Biochemist: A cysteine sits in the last strand of our target, amid a run of hydrophobic residues. The protein is 6-phosphogluconolactonase from a Thermoanaerobacterales bacterium, possibly just one domain of it, and we start from a 65-residue minibinder.

Target: MGESQAGEIVIHPNNRFIYSSNRTHDSIALFHRNLETGYLKLISCTSCLGKIPRFIELGIDGKQLFVANEESDTINIFSVDEETGELRFSERTIYVGSPVCIIFK

Starting binder: ESIQEYNLPPNAVPYVDEDGDIVLERDDKVIREVELDPDESLLVRVGGRTYLLTNIEDLIIVRRQ

Structure prediction before any mutation:
């Protein structure tokens, strides 16, 4: 749980979208993965809307990305576009101190 | 509601099983299964670091102390 690499890279269930948190720039990078070659192409960077996105994870249905911002005490929830993978802030924030990991039940 | 405290080895990872309970392991053995009600918390020490596991909106949020 300390400085684990778990939660910095997330692969969407369709294997076409890859998300990577960037704690230096407080953003989430979206890559598209070519299923035949495995080549990754950077598509966009989305602000985590907080500080130090220590952990990211997709929700149970794969339609939301949860971003735990350790230094701003927030978990921001983004919707995932089913066709492009692009993130849009859903206007929903969970306020909780120093979140470093999210475990879904 | 008192906070329960457990000391785990440095490479231990608490997890949630298929019933939704938090599972604590030591030496590859389950030592405790804990059900957290909404807004309850569990204090866990891992390798000298303290974490608070909080059940919020059916998520278990791991918080660094």
């Amino acid at each position: 749980m300390g400085e684990s690499q778990a939660g910095e890279i997330v692969i969407h269930p369709n294997n076409r979208f890859i998300y990577s948190s960037n704690r230096t720039h407080d953003s989430i990078a979206l890559f598209h993965r070519n299923l035949e070659t495995g080549y990754l192409k950077l598509i966009s960077c989305t602000s985590c809307l907080g500080k130090i996105p220590r952990f990211i994870e997709l929700g149970i249905d794969g339609k939301q990305l949860f971003v735990a911002n350790e230094e701003s005490d927030t978990i921001n929830i983004f919707s995932v576009d089913e066709e492009t993978g692009e993130l849009r802030f859903s206007e929903r924030t969970i306020y909780v101190g120093s979140p470093v990991c999210i475990i879904f039940k | 509601e008192s906070i329960q405290e457990y000391n785990l080895p440095p490479n231990a990872v608490p997890y949630v099983d298929e019933d939704g309970d938090i599972v604590l392991e030591r030496d590859d053995k389950v030592i405790r299964e804990v059900e957290l009600d909404p807004d309850e918390s569990l204090l866990v020490r891992v390798g000298g670091r303290t974490y608070l596991l909080t059940n919020i909106e059916d998520l278990i949020i791991v918080r660094r102390q």

How do they meet?

Structural biologist: Every structure and outcome here is a computer's assessment of the interface, not a measurement. The binder's last strand, L59 to R64, lies alongside the target's, making backbone hydrogen bonds to the target's S98, V100, I103 and that cysteine, C101. The starting design is our baseline until a mutant improves on it.

Biochemist: Taking changes to the binder one at a time, what is the predicted verdict on D58→M?

Structural biologist: Strongly detrimental. D58 sits in the loop before the pairing strand and only grazes the target's K105, yet with methionine the model finds no reliable docking. Aspartate may help shape that loop, though its slight contact cannot explain so large a loss.

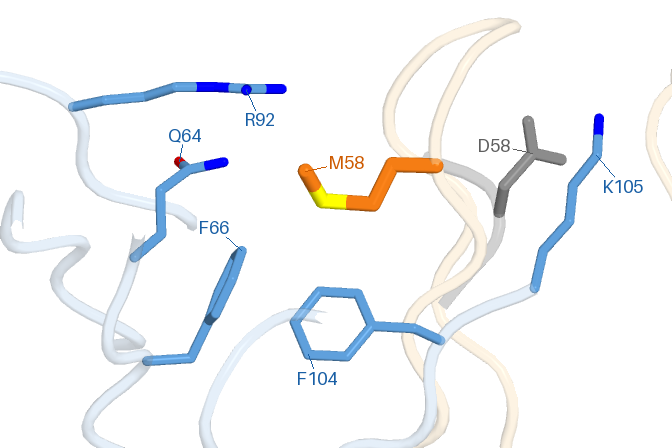
D58→M near the target's F66, R92, F104 and K105, with the old side chain gray, the new one orange and target residues blue. Only one of the repeated predictions is pictured each time, with dashes for its possible hydrogen bonds; the description keeps to bonds found in a majority of the models.

Biochemist: I'm curious whether L59→N is expected to hold the target more firmly than the baseline does.

Structural biologist: No, less firmly. L59 rests against the target's F66, I102 and F104, while asparagine keeps only F104. The binder's V16 also leaves the target's K105. A polar amide is probably a poor match for this oily patch.

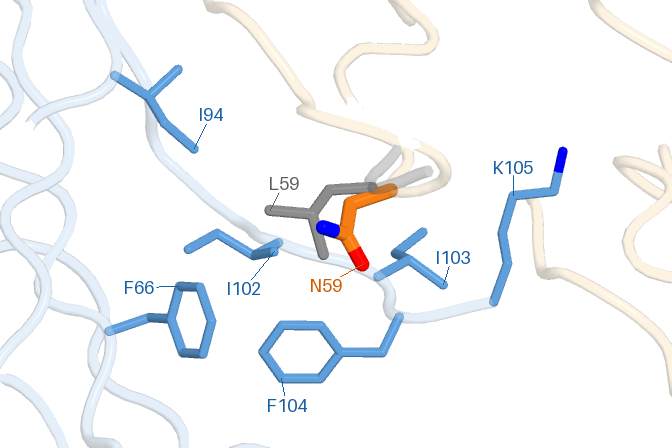
L59→N with the target's F66, I102 and F104.

Biochemist: Say we engineered Q4→R into the binder. Predicted gain, loss or no real change?

Structural biologist: A gain, and this mutant becomes the baseline. Neither side chain at this loop position makes lasting contact with the target. The binder's I56 does pick up the target's I94, so the benefit may be indirect.

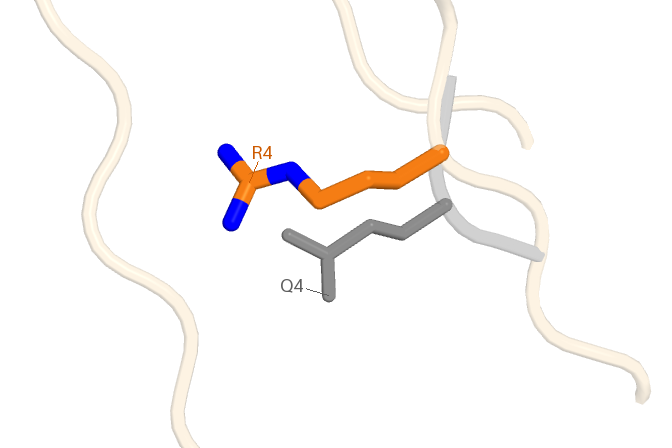
Q4→R, with no target residue close enough to draw.

Biochemist: The computed verdict on R64→F?

Structural biologist: Detrimental, by a wide margin. R64 ends the pairing strand and forms a salt bridge with the target's E70, despite the like charge of the target's R54 nearby. Phenylalanine packs against both and keeps the contact with V100 and the backbone bond to S98, but it cannot form the bridge. The binder's I56 also loses I94, and its R63 loses a hydrogen bond to G97. I infer that packing is no substitute for the charge pair.

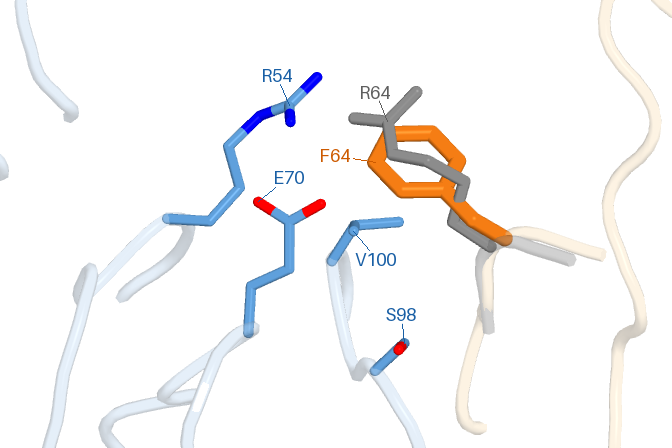
R64→F with the target's R54, E70, S98 and V100.

Biochemist: Does the model have R26→A binding more firmly than the baseline?

Structural biologist: Yes, more firmly. Position 26 is in the binder's third strand, and neither arginine nor alanine engages the target steadily, so the contacts offer no reason. The baseline now carries Q4→R/R26→A.

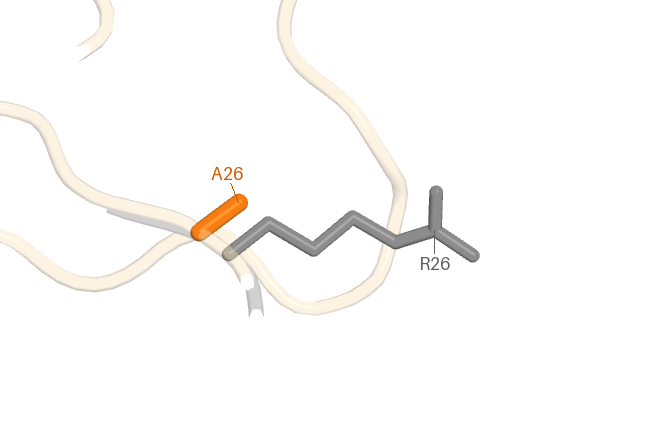
R26→A, with no target residue within drawing range.

Biochemist: Suppose we put in Y6→F. Is a gain expected, a loss or neither?

Structural biologist: No real change, so the baseline keeps Y6. Neither ring has a stable target contact from this spot in the first strand, and the hydroxyl appears dispensable.

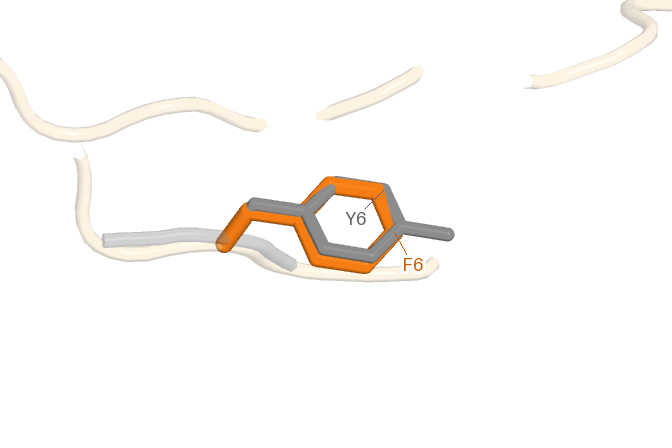
Y6→F, with no target residue near enough to show.

Biochemist: What verdict is predicted for S2→R?

Structural biologist: Severely detrimental. Serine and arginine alike lack a steady target contact in this N-terminal loop, leaving the drop unexplained. Arginine helped at position 4, but that evidently doesn't extend to the whole region.

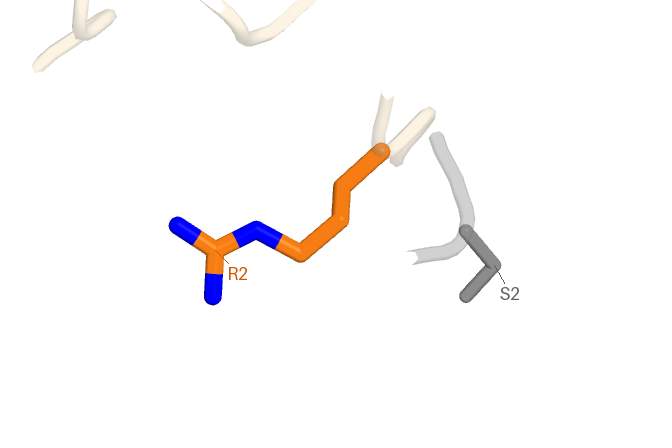
S2→R, with no target residue close enough to appear.

Biochemist: I wonder whether A12→V tightens the modelled binding.

Structural biologist: No, it loosens it greatly. A12, in a binder loop, just brushes the target's M1, and valine has no persistent contact. So faint a touch hardly accounts for the result. Perhaps the loop has trouble accommodating a branched side chain.

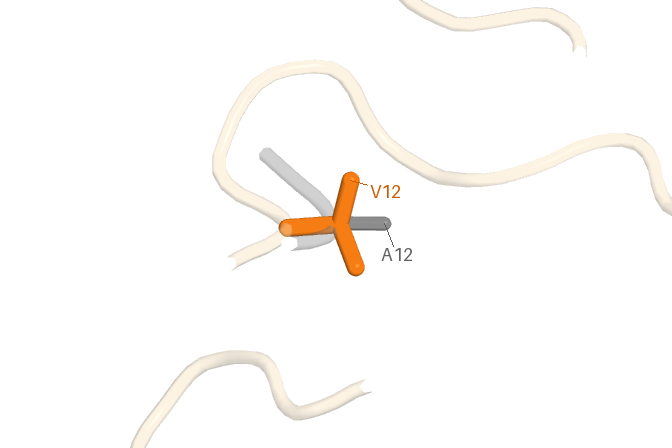
A12→V, with no target residue in drawing range.

Biochemist: If we introduce L8→E, does predicted binding rise, fall or stay level?

Structural biologist: It falls steeply. Neither residue holds on to the target from this first-strand position. The backbone of the binder's G20 gains a hydrogen bond to the target's K105, while the binder's I60 stops packing against I103. Replacing a hydrophobic residue with a charge may unsettle the binder's own fold.

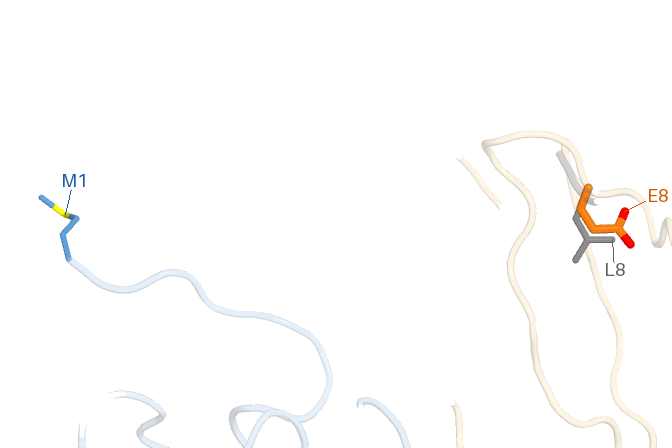
L8→E with the target's M1.

Biochemist: The model's verdict on V62→A?

Structural biologist: Highly detrimental. V62, in the pairing strand, makes backbone bonds to the target's V100 and C101 and packs against both. Alanine keeps the bonds but loses the packing on V100, and a new salt bridge from the binder's R49 to the target's E3 doesn't compensate. Valine's fit against V100 and its preference for strands may both matter.

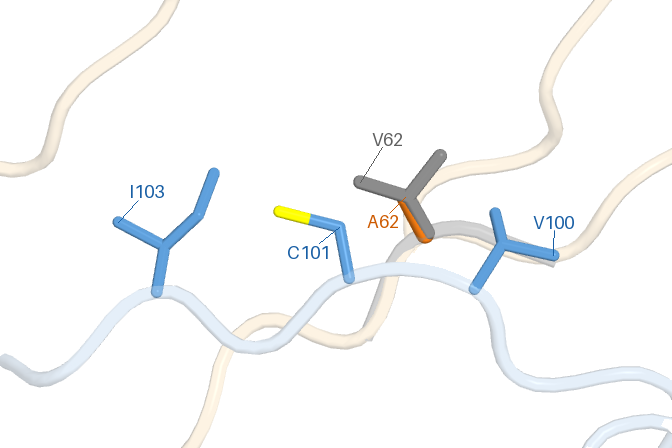
V62→A with the target's V100, C101 and I103.

Biochemist: Would R63→D be expected to grip more firmly than the baseline?

Structural biologist: No, far less firmly. R63, also in the pairing strand, lies against the target's V96 and G97 and hydrogen bonds to the G97 backbone. The aspartate mutant has no trustworthy bound arrangement. Presumably the site suits a long, flexible hydrogen bond donor, whereas aspartate is short and an acceptor.

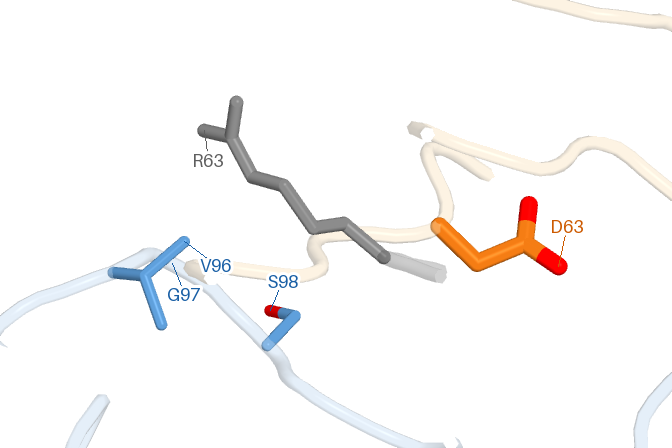
R63→D laid onto the earlier design's pose, with the target's V96, G97 and S98.

Biochemist: Say we made I61→L. Computed gain, loss or no real change?

Structural biologist: A large loss. From the middle of the pairing strand, I61 nestles among the target's I75, V96, P99 and I102. With leucine, the model cannot place the binder with confidence. The two are equal in size and both hydrophobic, so shape is the likely issue: isoleucine branches next to the backbone, which favors a strand and may fit this pocket better.

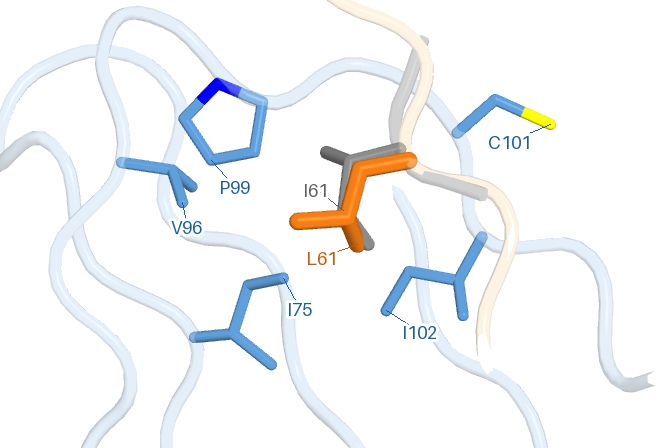
I61→L with the target's I75, V96, P99 and I102.

Biochemist: And the predicted verdict on V62→W?

Structural biologist: Strongly detrimental. Like alanine, tryptophan keeps the backbone bonds and the packing on the target's C101 but loses the packing on V100. The binder's I60 also comes off I103. Since a smaller and a larger residue both fare badly, the position seems to need valine's compact, branched shape.

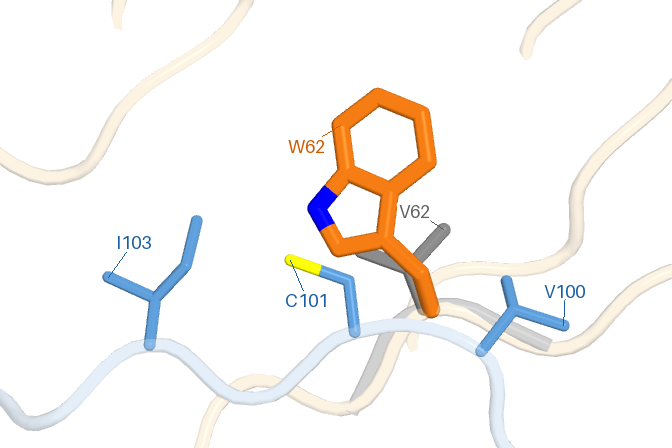
V62→W beside the target's V100, C101 and I103.

Biochemist: Is the target predicted to be held more firmly with R64→L?

Structural biologist: No, much less firmly. Arginine bridges to the target's E70, bonds to S98 through its backbone and packs on V100, while leucine yields no dependable complex. Together with phenylalanine, that suggests a hydrophobic side chain cannot replace the positive charge here.

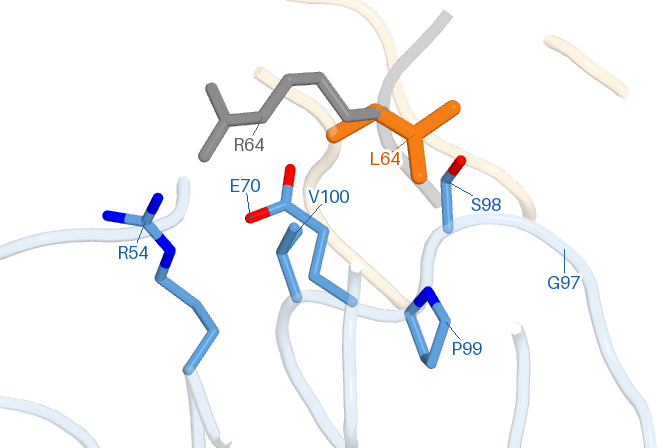
R64→L laid onto the earlier design's pose, with the target's R54, E70, S98 and V100.

Biochemist: Suppose we built in I56→L. Gain, loss or no difference in the prediction?

Structural biologist: A loss. I56, in the sixth strand, packs on the target's I94 and V96, but leucine only skims I94. The binder's E57 gives up I94 and its salt bridge to the target's R92, and the binder's R64 leaves V100. The binder's N55 and the E57 backbone gain hydrogen bonds to K105. The altered branching seems to shift this segment into a poorer position.

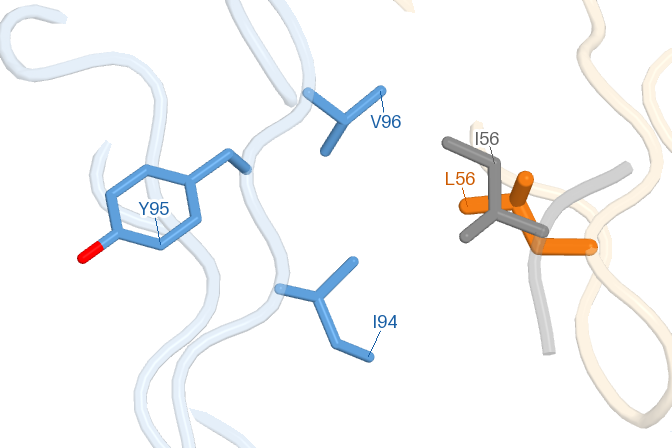
I56→L with the target's I94, Y95 and V96.

Biochemist: What is the computed verdict on N55→V?

Structural biologist: Detrimental. Either residue, in that same strand, makes only glancing contact with the target's K105. But the binder's E57 loses its packing on I94, and its I60 loses that on I103, so asparagine may help position its neighbors.

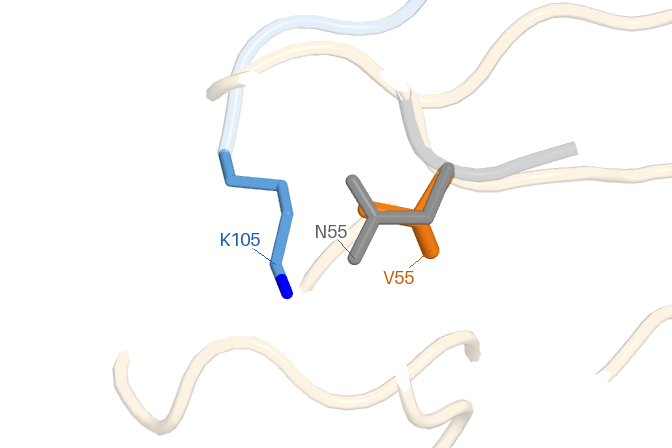
N55→V with the target's K105.

Biochemist: I'm curious whether R63→Y gives firmer modelled binding.

Structural biologist: No, far weaker. Arginine rests on the target's V96 and G97 and bonds to the G97 backbone, whereas the tyrosine mutant has no convincing placement. Tyrosine can donate a hydrogen bond, but from a rigid ring. This and the aspartate both point to a need for arginine's reach and flexibility, or perhaps its charge.

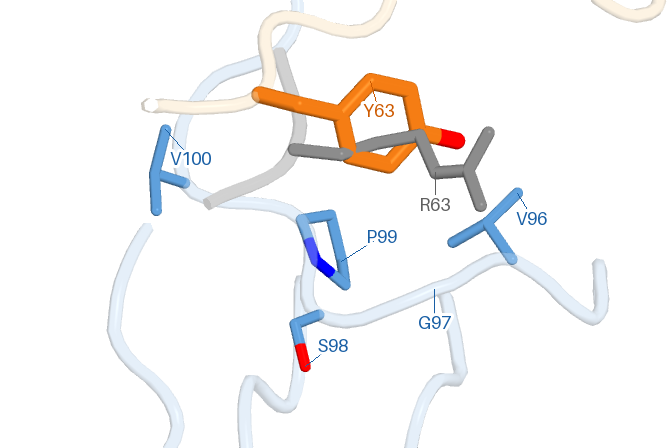
R63→Y with the target's V96, G97, S98 and P99.

Biochemist: Say we engineered E57→D. Would the model expect a gain, a loss or no real change?

Structural biologist: No real change, and the baseline keeps E57. In this loop the shorter aspartate still forms the salt bridge with the target's R92, though it no longer packs on I94. The charge appears to matter more than the length.

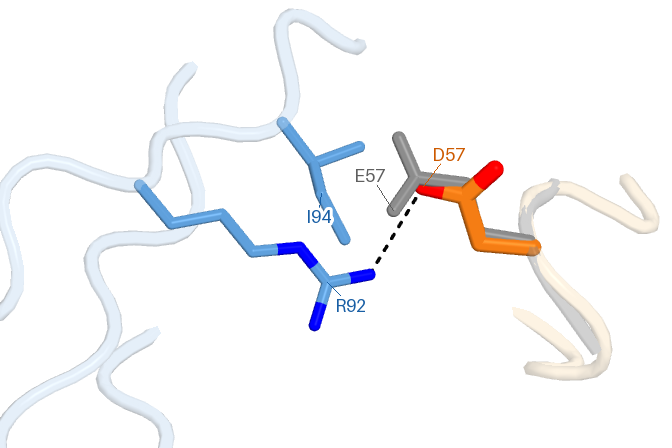
E57→D with the target's R92 and I94.

Biochemist: The predicted verdict on D58→E?

Structural biologist: Severely detrimental. Both acids merely brush the target's K105, so the contacts don't explain it. Glutamate preserves the charge yet does badly, as methionine did, which suggests the loop depends on aspartate's short geometry.

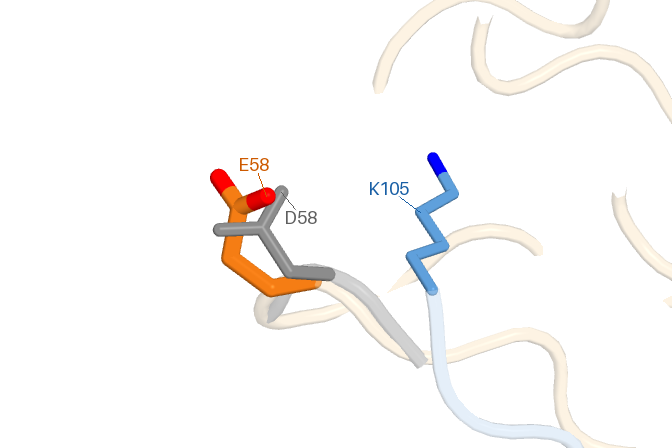
D58→E with the target's K105.

Biochemist: Which design comes out best overall?

Structural biologist: The one carrying Q4→R/R26→A. It is predicted to bind far better than the start, with a confidently modelled interface, although neither changed residue steadily touches the target.

Final binder: ESIREYNLPPNAVPYVDEDGDIVLEADDKVIREVELDPDESLLVRVGGRTYLLTNIEDLIIVRRQ

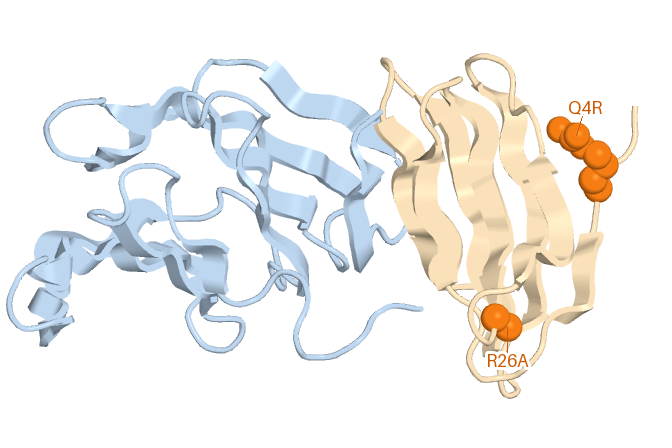
The whole final complex, with the target pale blue, the binder pale orange and the side chains that differ from the start as orange spheres.

Biochemist: So what does this target want from a binder?

Structural biologist: The predictions favor a strand that pairs with the target's stretch from S98 to I103 and carries closely fitted hydrophobic side chains. That means the binder's L59 against F66, I102 and F104, its I61 in the pocket around I75 and P99, and its V62 against V100 and C101. The binder's I56 covers I94 and V96, and its I60 and V16, both untested, rest on I103 and K105.

At the edges, they favor arginine at binder position 63 for the target's G97 backbone, arginine at 64 for E70, and either acid at 57 for R92.

They disfavor a polar residue at binder position 59, leucine at 56 or 61, shrinking or enlarging V62, and replacing either of those arginines. They also favor keeping the binder's S2, L8, A12, N55 and D58, since a residue that makes little or no contact with the target can still be costly to change.